The surface this antibody covered was rich in acidic side chains. It ran along a helix, where a phenylalanine and a leucine sat among aspartates and glutamates, and spread onto nearby strands and loops. It belonged to a DUF1292 domain-containing protein from Pedobacter.

The target sequence: MADLKTEFSVEFEGETIPVIITEVENDDDSIFIVDIPGQENFEIFLSEDDMWVTNDEVTADEDLIFLIGDKFESLQP

The starting antibody variable domains: VH: QVQLVQSGAEVKKPGASVKVSCKAFGYTFTDYAIHWVRQAPGQGLEWVGWILISSGRTNYAQKFQGRVTMTRDTSISTAYMELSRLRSDDTAVYYCARFDFSYRRTDIWGQGTMVTVSS VL: DIQMTQSPSSVSASVGDRVTIACRASESIRNALNWYQQRPGKAPQLLIYAADNLQSGVPSRFSGSGSGTDFTLTINSLQPEDFATYYCQQIKHYPRTFGGGTKLEIK

Folding the sequences together gives this model.
């Protein structure tokens, strides 16, 4: 298994936030790990309500997490 | 000029469906989300949900989950809200509004579409 | 769901008065609060975003303050066009909930 990294930025509350997402494949599922400044890395996934969310304790706003996941999807082949 | 123009008033019977359109002018439609907000006569504002235009991904208030569908057609810069299994308490003005996700503000509103549900 | 409590539900005031409208969230929403004005028969219009940022084109007599759970909209020196209903909305969590509104009437 090879980890895939996607790098991009999002605009949030007037700031440009650099984002790195590492996709880690395992036997059952892919895991998406987000790296943003000022936050320990955290996992995101699509909820049952089709929203990008995290179960980790984070300071990142819910809208920021959703925006990150949405931008990530737009960049996928 | 930046504006949102909604479809005209609708009169429906209980159990029917309604589909309201919201056409965007004067800005890059795919850069924003569209919120849908309703207001029953003489009442306050109620958030129905939103659609992110670029991906088509949606978030609905739980009370509408299973009855509301929000879509968009980027080729004609138009968003849609469809509400099914209508009941009399769905009578309201339905607004679409442009949401700037990056600044989290709803800066442009459509004129509203009156939907009346009566026997 | 986050409950948004506005007070007062209505207020009578004269042109030139200073009016303060309160909005309280049932849990912290940091600064994720917007204020809207709605004139009778019209769509709402954004006044304030992120608790204290004045939207472009809104007169400077409007101001917002607060963070966490307690927020205030202040209108200095009321003008005739300010008689309307005012709503707060939290945008921290889903669903995006509105306050019940404050109707500002001429005395």
């Amino acid at each position: 298994m090879a980890d895939l990294k996607t790098e991009f930025s999002v605009e949030f509350e007037g700031e440009t936030i650099p984002v790195i997402i590492t996709e880690v494949e395992n036997d059952d599922d892919s895991i998406f790990i987000v790296d943003i400044p000022g936050q320990e890395n955290f996992e995101i996934f699509l909820s049952e309500d089709d929203m990008w969310v995290t179960n980790d304790e984070v300071t990142a706003d819910e809208d920021l997490i959703f925006l990150i996941g949405d931008k990530f999807e737009s960049l996928q082949p | 000029q930046v504006q949102l123009v909604q479809s005209g008033a609708e009169v429906k019977k209980p159990g029917a469906s309604v589909k309201v359109s919201c056409k965007a002018f004067g800005y890059t439609f795919t850069d924003y989300a569209i919120h849908w907000v309703r207001q029953a006569p003489g009442q306050g504002l109620e958030w129905v949900g939103w659609i992110l235009i670029s991906s088509g991904r949606t978030n609905y208030a739980q009370k509408f989950q299973g009855r509301v569908t929000m879509t968009r057609d980027t080729s004609i810069s138009t968003a849609y809200m469809e509400l099914s299994r209508l009941r009399s308490d769905d009578t309201a003005v339905y607004y679409c509004a442009r949401f700037d996700f990056s600044y989290r503000r709803t800066d442009i509103w459509g004129q509203g579409t009156m939907v009346t549900v009566s026997s | 769901d986050i409950q948004m409590t506005q007070s007062p539900s209505s207020v009578s005031a004269s042109v030139g008065d200073r009016v303060t409208i309160a909005c309280r969230a049932s849990e912290s929403i940091r600064n994720a609060l917007n204020w809207y004005q709605q004139r009778p028969g019209k769509a709402p219009q954004l006044l304030i975003y992120a608790a204290d940022n004045l939207q472009s084109g809104v007169p400077s007599r409007f101001s917002g303050s607060g963070s966490g759970t307690d927020f205030t909209l202040t209108i200095n020196s009321l003008q005739p066009e300010d008689f309307a209903t005012y709503y707060c909305q939290q945008i921290k969590h889903y669903p995006r909930t509105f306050g019940g509104g404050t109707k500002l009437e001429i005395k």

Nothing here was measured: every structure and every effect on binding was predicted. Numbering ran sequentially along each chain, not by an antibody scheme. Antibody residues are marked heavy-chain or light-chain, and all others are the target's.

## Step 1: Heavy-chain 99

The first swap was F to Y at heavy-chain position 99, in CDR-H3, where the phenylalanine had no lasting hold on the target. The predicted outcome for binding was essentially no change, so the starting design stayed. The tyrosine lay against D63 and hydrogen-bonded to it, but lost packing elsewhere, on D50 and E11, may have offset that.

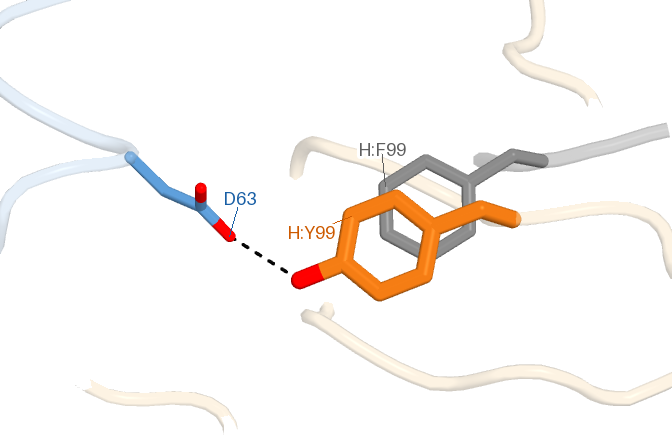
F to Y at heavy-chain position 99 beside D63, with the old side chain gray, the new one orange and target residues blue. The close-ups each come from a single predicted structure, whose polar contacts are dashed; the description keeps to bonds found in a majority of the models.

## Step 2: Heavy-chain 54 and 58

In CDR-H2, S to F at heavy-chain position 54 came with T to A at heavy-chain position 58. The serine had hydrogen-bonded to D70, while the threonine only grazed D49 and M51. Through these swaps predicted affinity rose, making this the best design so far. The phenylalanine rested on S74 and the alanine stayed peripheral, so the ring was the likelier contributor, though neither swap was tried alone.

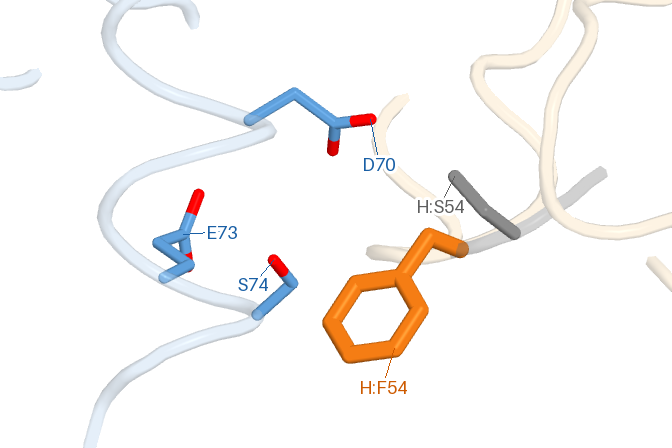
S to F at heavy-chain position 54, with D70, E73 and S74.

## Step 3: Light-chain 96

Next was R to H at light-chain position 96, in CDR-L3, where the arginine formed a salt bridge with D63. The variant showed poorer predicted binding and was dropped. Histidine, shorter and mostly uncharged, hardly reached D63, which suggested that the charge pair mattered.

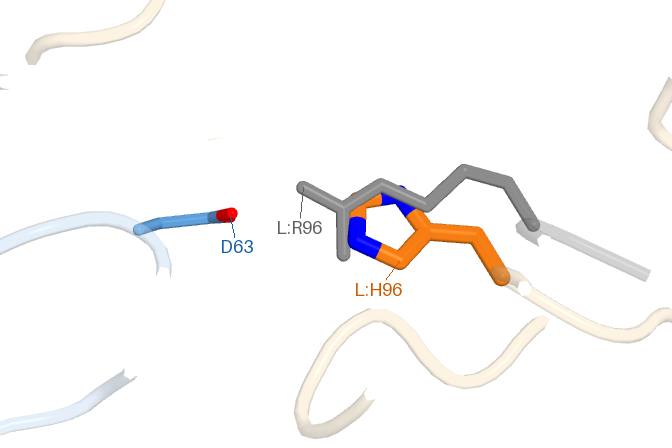
R to H at light-chain position 96, with D63.

## Step 4: Heavy-chain 55 and 57

S to D at heavy-chain position 55 was paired with R to G at heavy-chain position 57. The serine had hydrogen-bonded to D70; the arginine had lain against L46 and D50 and formed salt bridges with D50 and E73. The computed call: far worse, and not kept. No reliable bound arrangement emerged, but removing a positive charge and adding a negative one plausibly suited this acidic patch poorly.

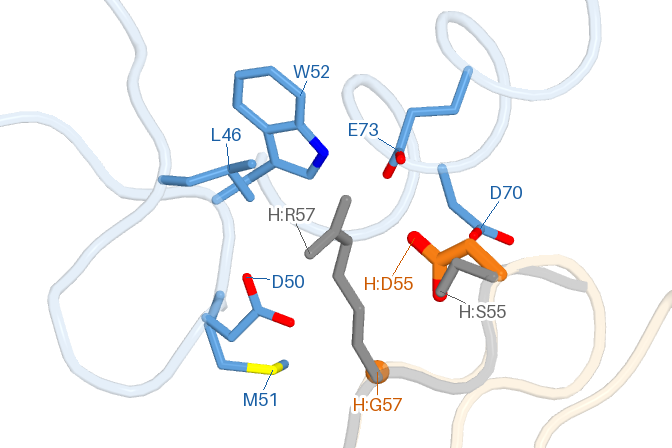
S to D at heavy-chain position 55 and R to G at 57, laid onto the earlier design's pose, with L46, D50, D70 and E73.

## Step 5: Heavy-chain 54 and light-chain 94

This step combined F to E at heavy-chain position 54 with Y to R at light-chain position 94. The phenylalanine had touched S74, and the tyrosine had hydrogen-bonded to D63 and leaned on F66. The pair seemed to hurt predicted binding and was set aside. The arginine met M51 and paired with D63, while the glutamate kept S74 but sat near the like charge of D70. Repulsion, the missing rings or both could have been responsible.

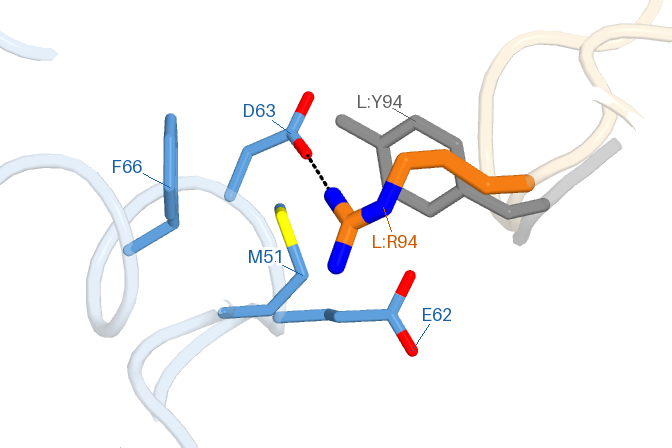
Y to R at light-chain position 94, with M51, E62, D63 and F66.

## Step 6: Heavy-chain 50 and 55

W to I at heavy-chain position 50 accompanied S to N at heavy-chain position 55. The tryptophan had covered M51 and F66, and the serine had bonded to D70. Modelled engagement of the target waned, and neither swap was kept. Asparagine preserved a hydrogen bond to D70, but isoleucine found no stable contact, pointing tentatively to lost hydrophobic packing.

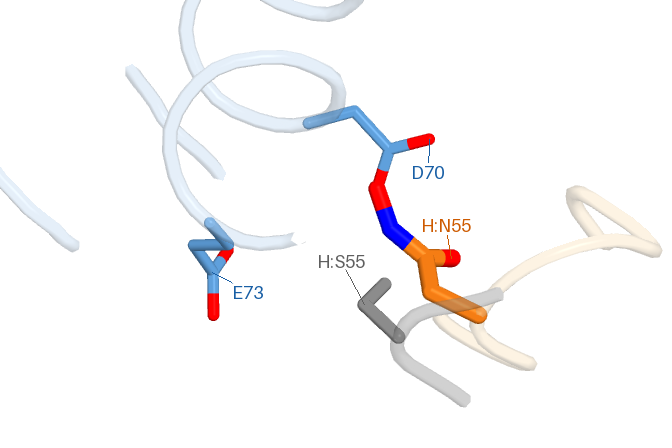
S to N at heavy-chain position 55, with D70 and E73.

## Step 7: Light-chain 93

A change was made where a histidine just brushed E62: H to K at light-chain position 93. Predicted binding came out about the same, and the histidine stayed. The lysine settled on no partner, so its charge apparently added little.

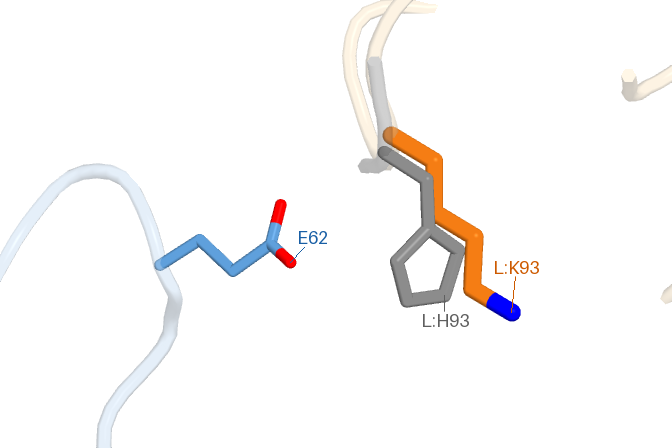
H to K at light-chain position 93, with E62.

## Step 8: Heavy-chain 101

F to Y at heavy-chain position 101 altered a CDR-H3 ring that sat against D63 and L67. With this swap predicted affinity fell, so phenylalanine remained. The tyrosine kept D63 but lost L67, and heavy-chain S102 lost its backbone hydrogen bond with G14. The hydroxyl perhaps fitted this partly hydrophobic spot badly and nudged the loop.

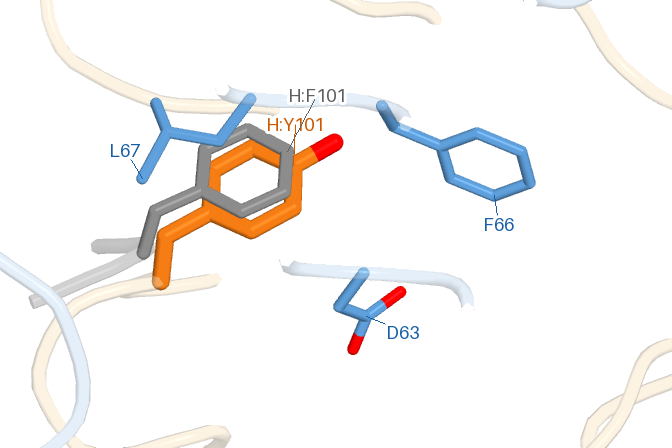
F to Y at heavy-chain position 101, with D63, F66 and L67.

## Step 9: Heavy-chain 58 and light-chain 31

A to E at heavy-chain position 58 came with N to R at light-chain position 31, in CDR-L1. The alanine had skimmed D49 and M51, and the asparagine E13. The variant showed far poorer predicted binding and was discarded. It gave no dependable complex, so contacts could not explain the result; repulsion between the glutamate and D49 was one possibility.

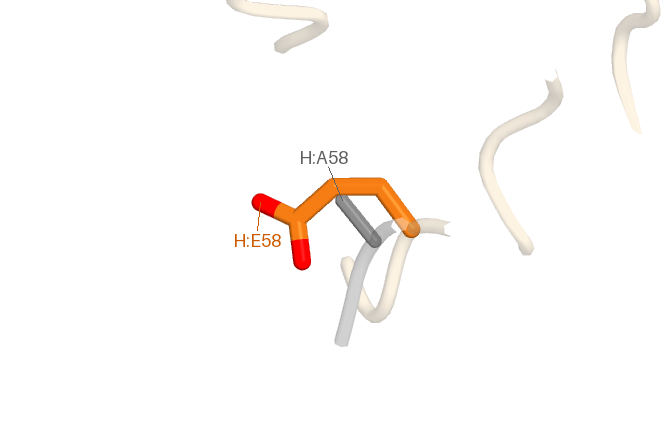
A to E at heavy-chain position 58, with no target residue near enough to draw.

## Step 10: Heavy-chain 104

R to I at heavy-chain position 104 replaced an arginine that pressed on F12, E13 and D63 and made salt bridges with E13, D61 and D63. The computed call: little difference, and the arginine stayed. Isoleucine lost those bridges but still lay against F12 and E13, hinting that packing counted for more than charge here.

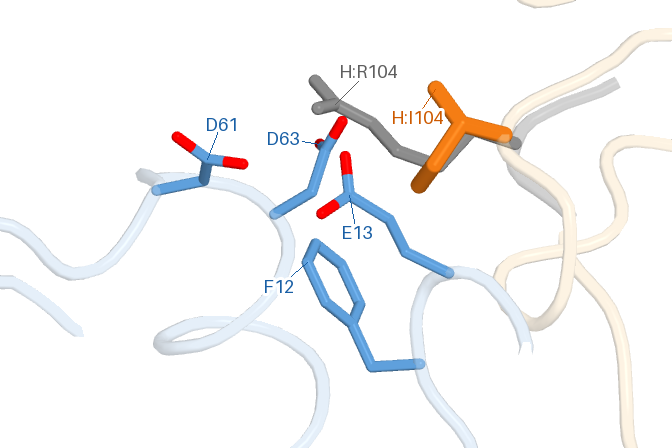
R to I at heavy-chain position 104, with F12, E13, D61 and D63.

## Step 11: Heavy-chain 58 and 101

A to I at heavy-chain position 58 joined F to W at heavy-chain position 101. The alanine had scarcely met D49 and M51, while the phenylalanine rested on D63 and L67. The combination appeared to weaken predicted binding and was dropped. Isoleucine held nothing steadily. Tryptophan added F66, but light-chain Y94 lost it and other contacts shifted, so the larger ring may have disturbed its neighbours.

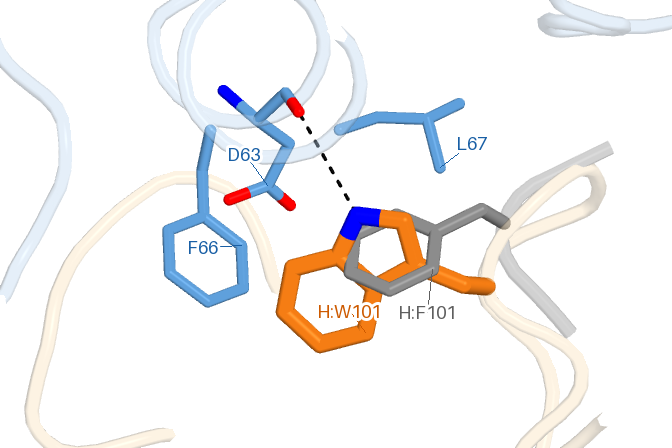
F to W at heavy-chain position 101, with D63, F66 and L67.

## Step 12: Heavy-chain 57

R to D at heavy-chain position 57 reversed the charge of the residue that lay on L46 and paired with D50 and E73. Modelled engagement waned sharply, and the arginine was retained. The variant could not be placed on the target with confidence. Most likely, aspartate turned attraction into repulsion while giving up the long side chain's packing.

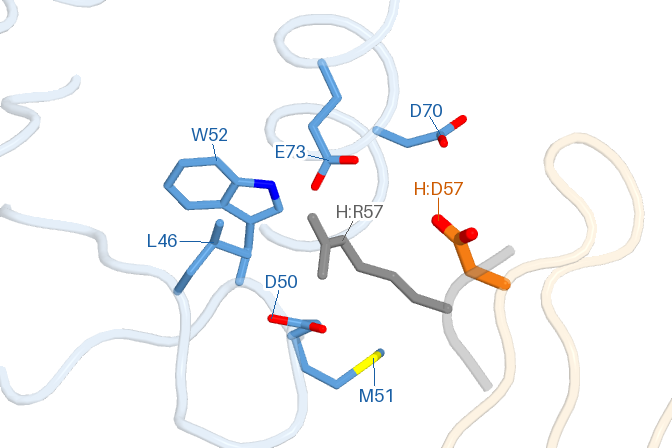
R to D at heavy-chain position 57, with L46, D50, D70 and E73.

## Step 13: Heavy-chain 54 and 55

Two changes were made: F to M at heavy-chain position 54 and S to N at heavy-chain position 55, whose old residues touched S74 and D70 respectively. The predicted outcome was a decline, and both were left behind. Methionine lost S74, while asparagine still bonded to D70. The missing ring was a plausible cause, although both variants carrying this asparagine had fared worse.

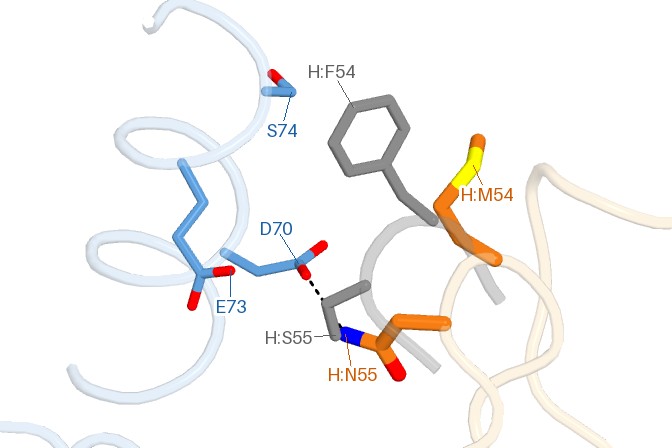
F to M at heavy-chain position 54 and S to N at 55, with D70, E73 and S74.

## Step 14: Heavy-chain 99 and 102

F to Y at heavy-chain position 99 returned, now with S to Y at heavy-chain position 102. The phenylalanine had grazed D63; the serine had touched E11, bonded to its backbone, and made backbone hydrogen bonds with E13 and G14. Through this pair predicted affinity rose, giving a new best design so far.

Heavy-chain Y99 hydrogen-bonded to D63, and heavy-chain Y102 lay across E11 and G14, keeping the backbone bonds with E13 and G14. Heavy-chain F101 gained packing on F12 and a backbone bond with E13, so the loop seemed better seated. The swap at heavy-chain 99 had done little in step 1, which pointed to the other tyrosine or to the two together.

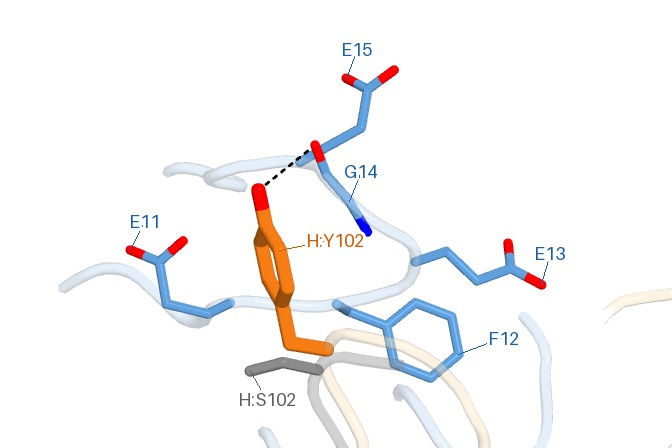
S to Y at heavy-chain position 102, with E11 through E15.

## Step 15: Heavy-chain 99 and 102 again

Y to N at heavy-chain position 99 and Y to H at heavy-chain position 102 replaced the rings on D63 and on E11 and G14. This variant showed far poorer predicted binding, so the tyrosines stayed. Asparagine lost D63, histidine touched E11 and L67 but not G14, and heavy-chain F101 gave up its new contacts. The loop's fit had probably loosened, though the blame could not be divided.

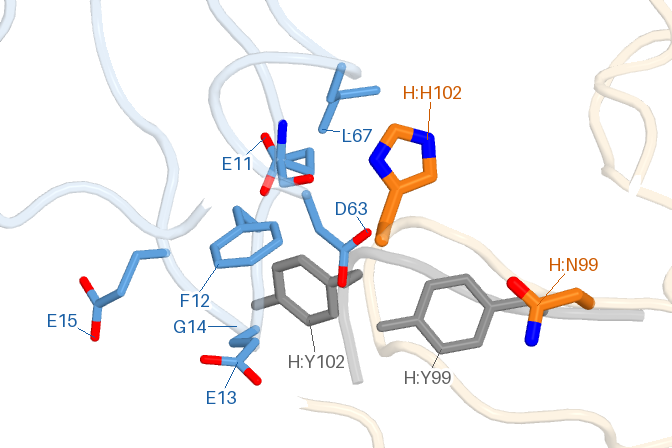
Y to N at heavy-chain position 99 and Y to H at 102, with E11 through E15, D63 and L67.

## Step 16: Heavy-chain 54

F to Y at heavy-chain position 54 added a hydroxyl to the ring resting on S74. The computed call: better, and carried forward. Tyrosine still lay on S74, and heavy-chain R57 regained packing on D50. A more polar ring may have suited this polar edge, but the contacts offered little explanation.

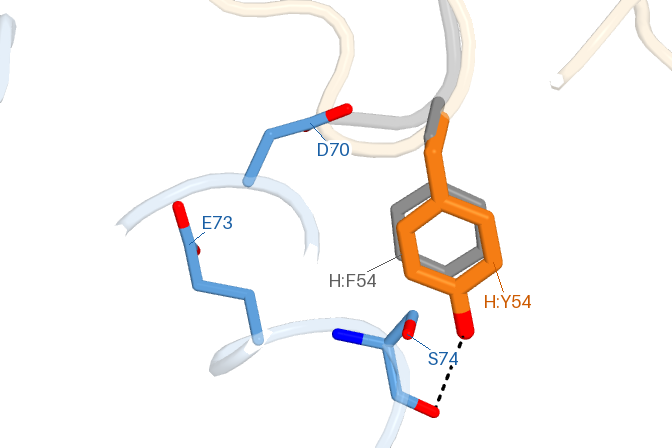
F to Y at heavy-chain position 54, with D70, E73 and S74.

## What the predictions favored

The best design overall came from step 16: VH: QVQLVQSGAEVKKPGASVKVSCKAFGYTFTDYAIHWVRQAPGQGLEWVGWILIYSGRANYAQKFQGRVTMTRDTSISTAYMELSRLRSDDTAVYYCARYDFYYRRTDIWGQGTMVTVSS VL: DIQMTQSPSSVSASVGDRVTIACRASESIRNALNWYQQRPGKAPQLLIYAADNLQSGVPSRFSGSGSGTDFTLTINSLQPEDFATYYCQQIKHYPRTFGGGTKLEIK

Its predicted binding was far better than the start's. It carried four heavy-chain swaps: S to Y at position 54, T to A at 58, F to Y at 99 and S to Y at 102.

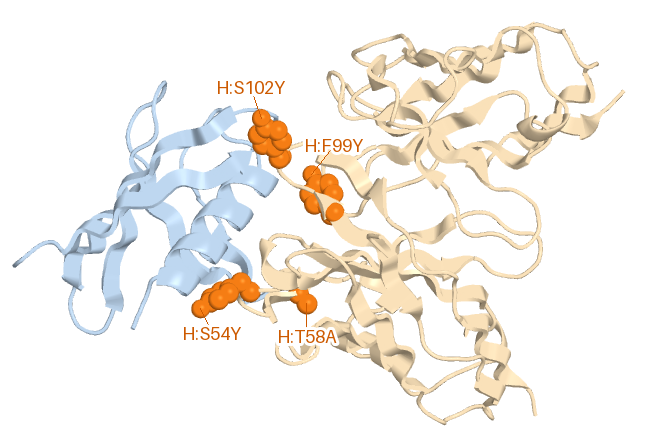
The final complex, with the target pale blue, the antibody pale orange and the side chains that differ from the start as orange spheres.

The predictions favored positive charge at particular places: heavy-chain R57 against D50 and E73, and light-chain R96 against D63. Adding charge at light-chain 93 or removing it at heavy-chain 104 made little difference.

They also favored well-fitted rings: phenylalanine at heavy-chain 101 on L67, tyrosine at heavy-chain 54 on S74, and the tyrosine pair at heavy-chain 99 and 102, on D63 and along E11 to G14. Heavy-chain W50 and light-chain Y94 around F66, heavy-chain S55 at D70 and a small residue at heavy-chain 58 looked worth keeping, though that evidence came only from paired swaps.

What the predictions argued against was acidic side chains in CDR-H2 facing the target's own acids, a larger ring at heavy-chain 101, and giving up the aromatic packing that held the loops against this surface.